# Minibinder design against a bacterial single-stranded DNA-binding protein

A strand-borne tryptophan, set among charged and aromatic side chains, marked the binding site on the target, the single-stranded DNA-binding protein of Pseudomonadota. All structures and binding effects described here came from computation, not measurement.

Target sequence: MSTHFSGEGNIGSPPEYREFPSGNDEPRRLLRLNVYFDNPVPTKGGDFEDRGGFWAPVEIWHRDAEHWKDLYQKGMRVLVIGRMEREPWTDNEEQPRETWQINARSVGILPYRIESVTLSPKPQQEAAEPKPQANDDSAAPKETKRRK

Starting minibinder, 93 residues: GNYYNVSEEQRQKFKEDEEFNKLANEAQKLLYKLIKKIAEKLGDKELEKELNKKGGLEIRLYIKFLIYQGDLEKAKEKLRKLIKILEEAIEKV

Here is the predicted structure of the unmutated complex.
Amino acid sequence: MSTHFSGEGNIGSPPEYREFPSGNDEPRRLLRLNVYFDNPVPTKGGDFEDRGGFWAPVEIWHRDAEHWKDLYQKGMRVLVIGRMEREPWTDNEEQPRETWQINARSVGILPYRIESVTLSPKPQQEAAEPKPQANDDSAAPKETKRRK
Amino acid sequence: GNYYNVSEEQRQKFKEDEEFNKLANEAQKLLYKLIKKIAEKLGDKELEKELNKKGGLEIRLYIKFLIYQGDLEKAKEKLRKLIKILEEAIEKV
Repeated sequence: MSTHFSGEGNIGSPPEYREFPSGNDEPRRLLRLNVYFDNPVPTKGGDFEDRGGFWAPVEIWHRDAEHWKDLYQKGMRVLVIGRMEREPWTDNEEQPRETWQINARSVGILPYRIESVTLSPKPQQEAAEPKPQANDDSAAPKETKRRK
Repeated sequence: GNYYNVSEEQRQKFKEDEEFNKLANEAQKLLYKLIKKIAEKLGDKELEKELNKKGGLEIRLYIKFLIYQGDLEKAKEKLRKLIKILEEAIEKV
């Protein structure tokens, strides 16, 4: 049983990475985030109070998950889009349990507490762009010559 | 979504398959039985708690990995193999 999910929350612990060998196929990679999805409600004093947030595992099954384990960090606020899935299970005392978790399509980092970002270069095809021509776009710089 | 071309519909097929669920449940029960036997032999209740938490999570993630491989009959074969391994381990403890 699953439903569409969209929510904001904070990553509460270091991301957990798992990799499962798949024989001759590409390994299956999982990045697992523990996210607290708060429910902030305004208070009389102008602050907010959490009124019924919840913890849920956010699972990202993706080939780039190994790289992404170094990008997501505890304390980041994220927007999560995906499906909330109910997983029933039976515990070690044979009691029925269930976990509500999110199979994420996207996990976007919201910029709170981020001081800077650096993007990697465009993929290998970046070198196929037209070569720069010698022109005045070198708004640089130094006065190369002066007339008398 | 997921990246591995195993759609929500295909994953639901695994979750509704009676034999797959029976095998998955059996493997989980055997893991807990093994953990209990190990902890009793060592006399360590705190070890049992830790192993139940970590092992329970790991076996459930393994079951999801089988789903993301996308081959229901192969998943059942791997669960049968896991069950045999767990049964043999329980006997040796």

The binder initially met that tryptophan, W61, with its N-terminal loop and helix 3, while helix 1 reached target E85 and helix 2 lay against target D91 and N92. Each candidate added one mutation to the incumbent, the best design so far.

## The N-terminal loop and helix 3

With N to D at position 2, predicted binding stayed put. This loop residue grazed target W61 as asparagine and target R63 as aspartate, forming no salt bridge. The starting design remained the incumbent.

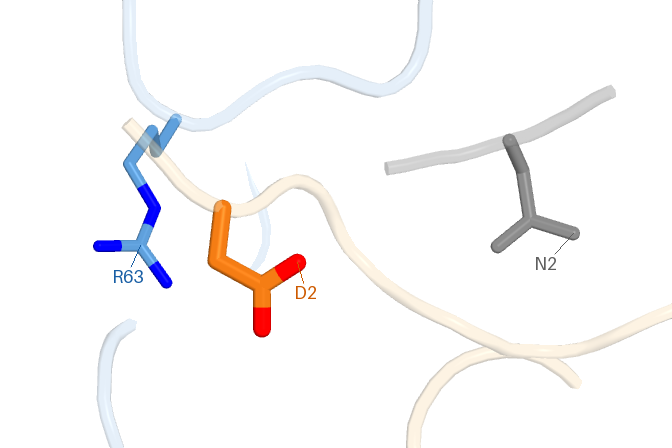
N to D at position 2 near target R63, with the old binder overlaid on the new pose (old side chain gray, new orange, target residues blue). In every panel, a dashed line is a polar contact in that particular model; the text follows the consensus of the predictions, so the two can differ.

R to E at position 60, in helix 3, was predicted to reduce affinity sharply. The arginine had rested against target W89, whereas the glutamate candidate could not be placed reliably. Reversing a charge near target E59 may have introduced repulsion.

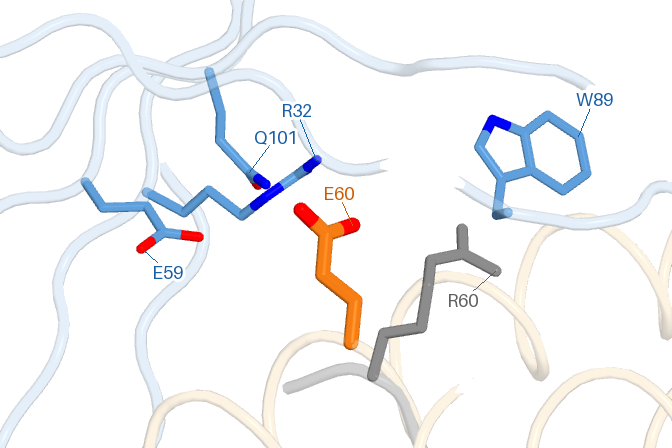
R to E at position 60, with target R32, E59, W89 and Q101.

The candidate with Y to A at position 4 looked, as modelled, like neither a better nor a worse binder than the incumbent. The loop tyrosine had touched target R28, W61 and H62 and hydrogen-bonded to the R29 backbone; alanine retained only W61. A new hydrogen bond from binder N2 to the target A104 backbone may have compensated. The mutation was not kept.

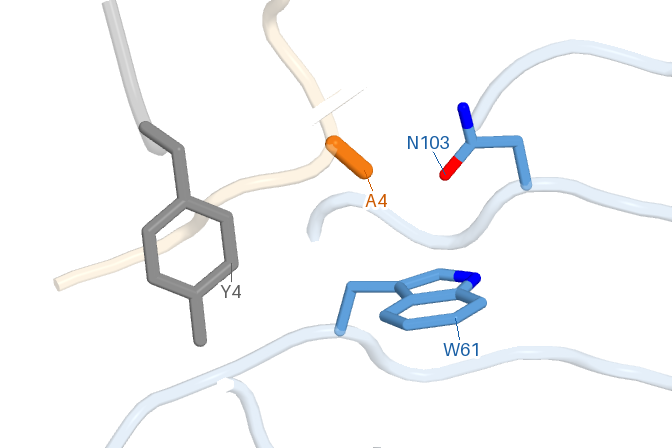
Y to A at position 4, old binder overlaid on the new pose, with target W61 and N103.

For F to Y at position 65, in helix 3, binding was expected to be weaker than the incumbent's. Phenylalanine had nestled among target F20, P21, R28 and W61. Tyrosine exchanged the P21 packing for a hydrogen bond to that residue's backbone, which perhaps did not repay the cost of burying a hydroxyl.

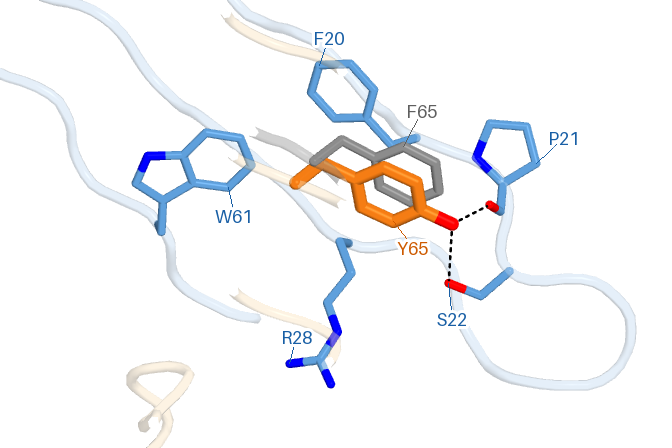
F to Y at position 65, with target F20, P21, S22, R28 and W61.

Computed binding strength with R to L at position 60 was far lower than the incumbent's. No dependable pose replaced the one with arginine against target W89. Since both leucine and glutamate fared badly, repulsion alone was an unlikely explanation; arginine's reach or positive charge probably mattered.

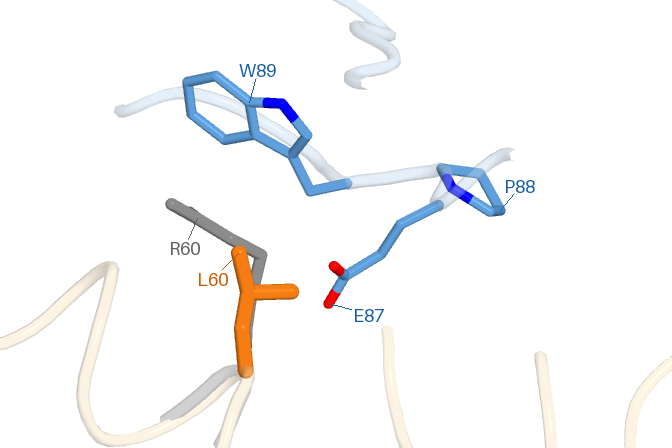
R to L at position 60, with target E87, P88 and W89.

With N to Y at position 5, predicted binding went up. The loop asparagine had lacked a steady partner, but tyrosine lay against target R28, W61, H62 and R63 and hydrogen-bonded to the backbone of P27, R29, H62 and R63. It plausibly anchored the loop, as aromatic rings pair well with arginine and other rings. The pose also shifted: binder N25 and K29 reached target T90, and binder Y32 took over from binder R60 against target W89. This candidate became the incumbent.

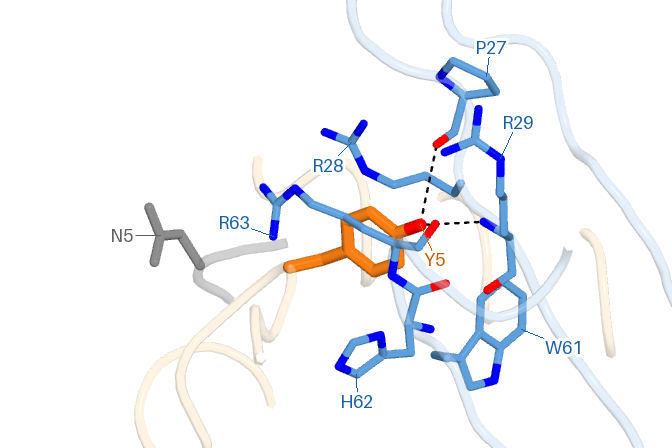
N to Y at position 5, old binder overlaid on the new pose, with target P27, R28, R29, W61, H62 and R63.

## The aromatic patch and the acidic strand

F to R at position 65 was predicted to cut affinity severely. Phenylalanine had been contacting target F20, P21, S22, R28 and W61, and with arginine no credible bound arrangement emerged. A flexible cation beside target R28 was probably a poor substitute for a flat, nonpolar ring.

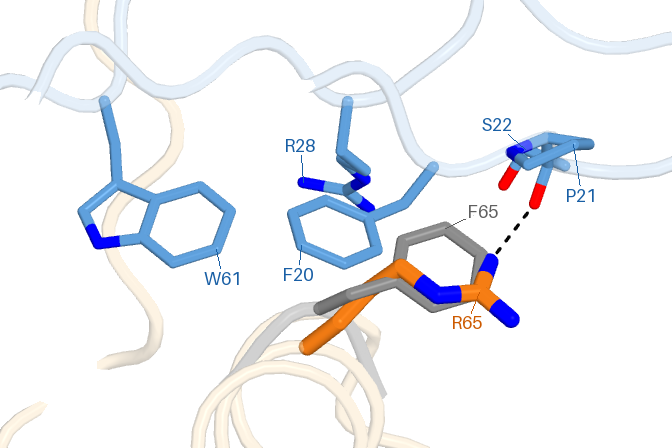
F to R at position 65, with target F20, P21, S22, R28 and W61.

The candidate with R to Y at position 11, in helix 1, looked like a better binder in the prediction. Arginine had formed a salt bridge with target E85; tyrosine leaned on E85 and hydrogen-bonded to both it and target N103. Binder K64 meanwhile picked up a salt bridge to target E85, so the ring may have added packing without leaving that charge unpaired. This became the incumbent, carrying Y5 and Y11.

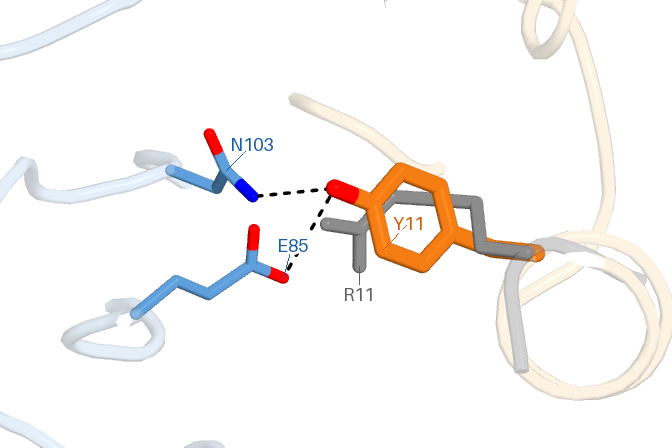
R to Y at position 11, with target E85 and N103.

For Y to N at position 68, in helix 3, the expectation was weaker binding. Both residues made a backbone hydrogen bond to target R28 and touched R28 and W61, so the local contacts did not explain the drop. The smaller amide may have covered those side chains less fully.

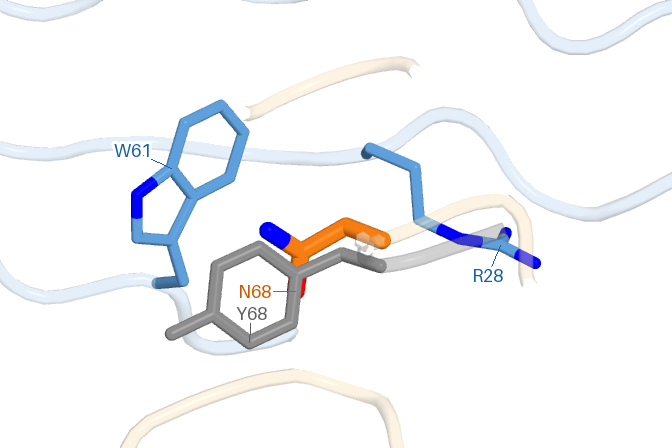
Y to N at position 68, with target R28 and W61.

Modelled binding strength for F to Y at position 65, now alongside binder Y5 and Y11, was lower than the incumbent's. Tyrosine again hydrogen-bonded to the target P21 backbone, this time keeping the P21 packing but losing S22. The same outcome in two backgrounds suggested that this patch disfavored the hydroxyl.

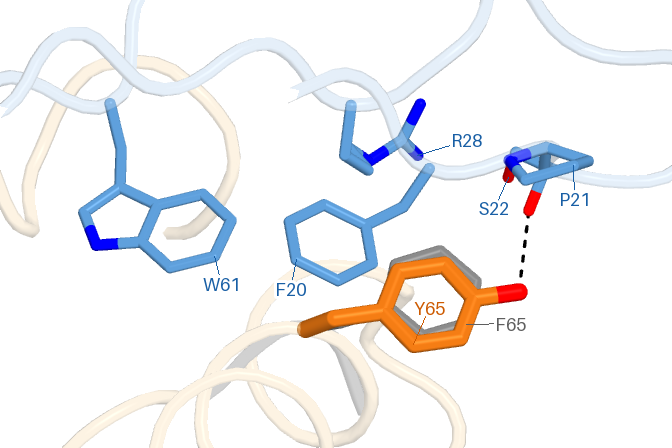
F to Y at position 65, among target F20, P21, S22, R28 and W61.

## The rim and the charged contacts

With A to K at position 24, in helix 2, predicted binding held steady. Neither side chain engaged the target consistently. Binder R60 traded target T99 for a salt bridge to target E59 and packing against E87, while nearing the like charge of target R32. The incumbent stood.

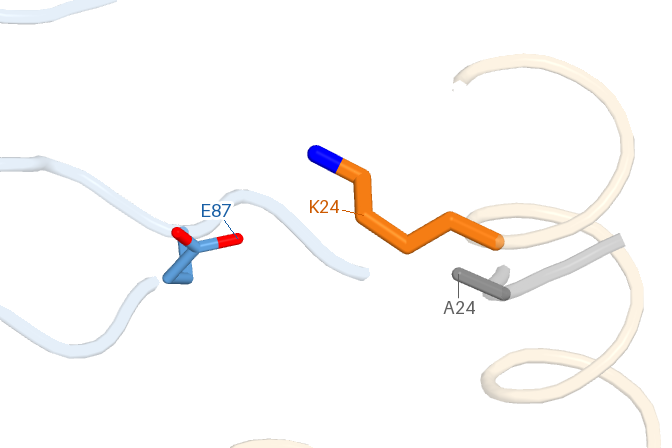
A to K at position 24, with target E87.

Y to D at position 4 was predicted to preserve affinity. Like tyrosine, aspartate touched target H62 and R63 and hydrogen-bonded to R63, and it added a salt bridge there. Together with the earlier alanine, this suggested a tolerant loop position. Tyrosine was retained.

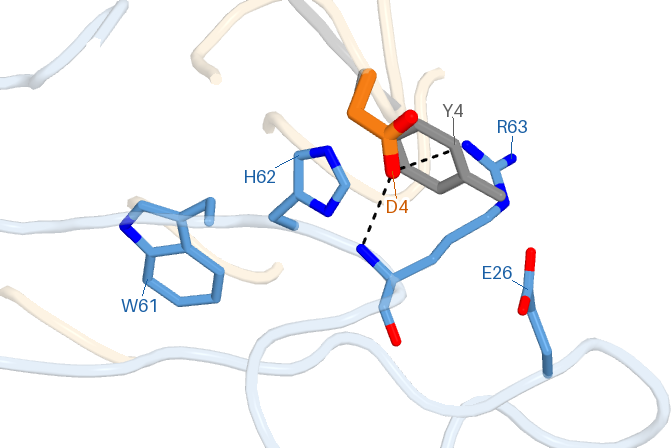
Y to D at position 4, with target E26, W61, H62 and R63.

The candidate with K to S at position 64, in helix 3, was modelled as neither a better nor a worse binder and was not carried forward. Serine still touched target W61 but gave up lysine's salt bridges to target E59 and E85 and its hydrogen bond to N103. Binder R60 paired with target E59 instead, possibly offsetting the loss. Exposed salt bridges also often contribute little, because water solvates the separate charges well.

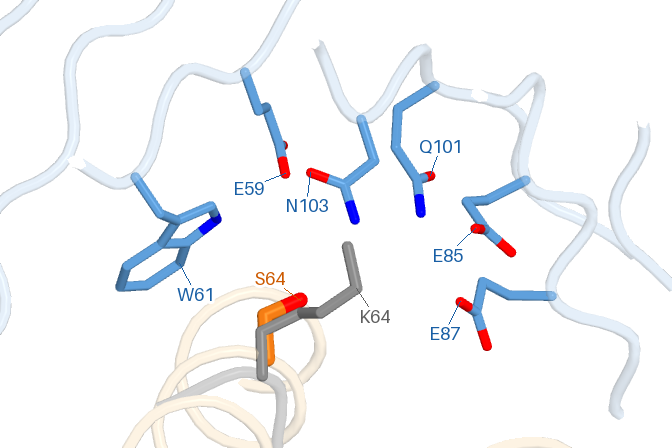
K to S at position 64, with target E59, W61, E85, E87, Q101 and N103.

## The face of helix 3 and the N-terminus

For L to P at position 57, binding was expected to be weaker than the incumbent's. Leucine had lain against target R32, while proline made no lasting contact. Lacking a backbone amide hydrogen, proline may also have disturbed helix 3.

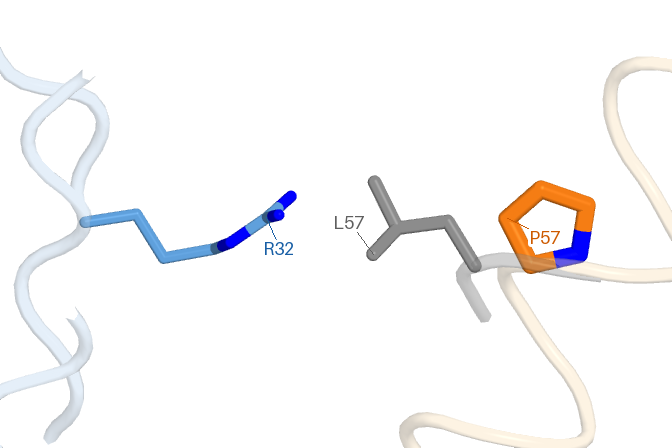
L to P at position 57, with target R32.

Predicted binding strength with F to L at position 65 was far below the incumbent's. Leucine kept target F20, R28 and W61 but lost P21 and S22. The pose moved, and binder Y5 lost its packing against target R28 and its hydrogen bonds to the P27 and R29 backbone. Hydrophobicity alone seemed insufficient without the ring's size and shape.

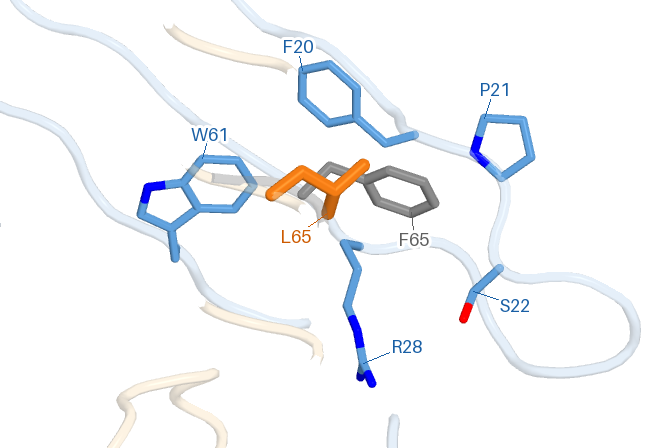
F to L at position 65, with target F20, P21, S22, R28 and W61.

With G to N at position 1, computed binding stayed about the same, and the incumbent was kept. The terminal glycine had skimmed target R105; asparagine also brushed target W61 and H62, apparently too lightly to matter.

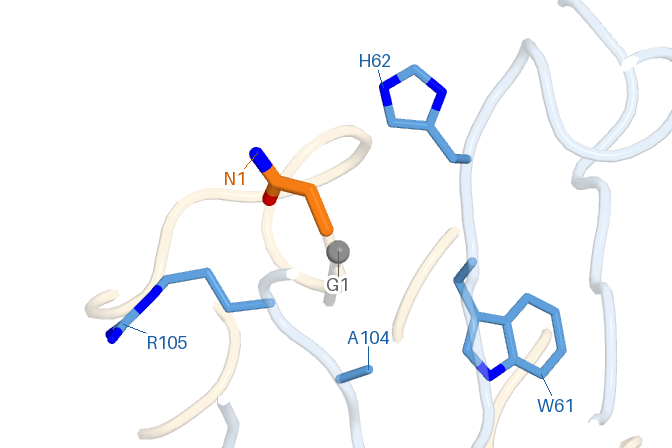
G to N at position 1, with target W61, H62, A104 and R105.

L to H at position 57 was predicted to reduce affinity. Histidine scarcely reached target R32, where leucine had packed, and binder Y11 lost its hydrogen bond to target N103. Both histidine and proline loosened the contact with target R32, suggesting that its long side chain suited an aliphatic, helix-favoring partner.

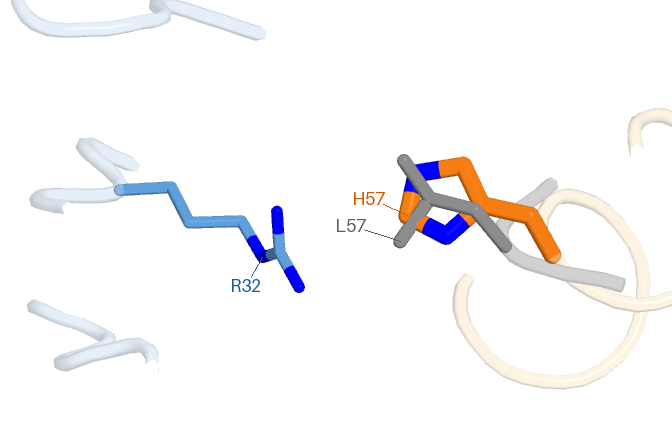
L to H at position 57, with target R32.

## The whole interface

The best design combined N to Y at position 5 with R to Y at position 11. It was predicted to bind far better than the starting design, with a confidently modelled interface.

Final sequence: GNYYYVSEEQYQKFKEDEEFNKLANEAQKLLYKLIKKIAEKLGDKELEKELNKKGGLEIRLYIKFLIYQGDLEKAKEKLRKLIKILEEAIEKV

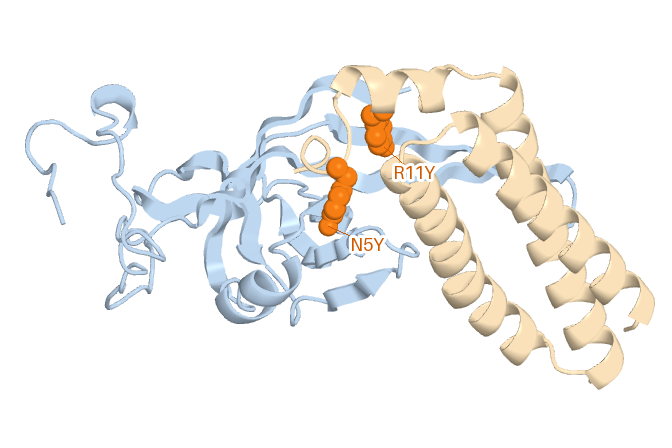
The final complex, with the target pale blue, the binder pale orange and the mutated side chains, binder Y5 and Y11, as orange spheres.

The predictions favored aromatic side chains around target R28 and W61: tyrosine at binder position 5, phenylalanine at 65 and tyrosine at 68. They also favored tyrosine at 11, facing target E85 and N103, and leucine at 57, against target R32. Arginine was strongly preferred at 60, although its replacements were tried only in the starting design. Binder positions 1, 2, 4, 24 and 64 tolerated the mutations tried, without predicted gain.

The changes to avoid were tyrosine and especially leucine or arginine at 65, glutamate or leucine at 60, asparagine at 68, and proline or histidine at 57. Overall, the predictions rewarded well-fitted rings and nonpolar packing more than additional salt bridges.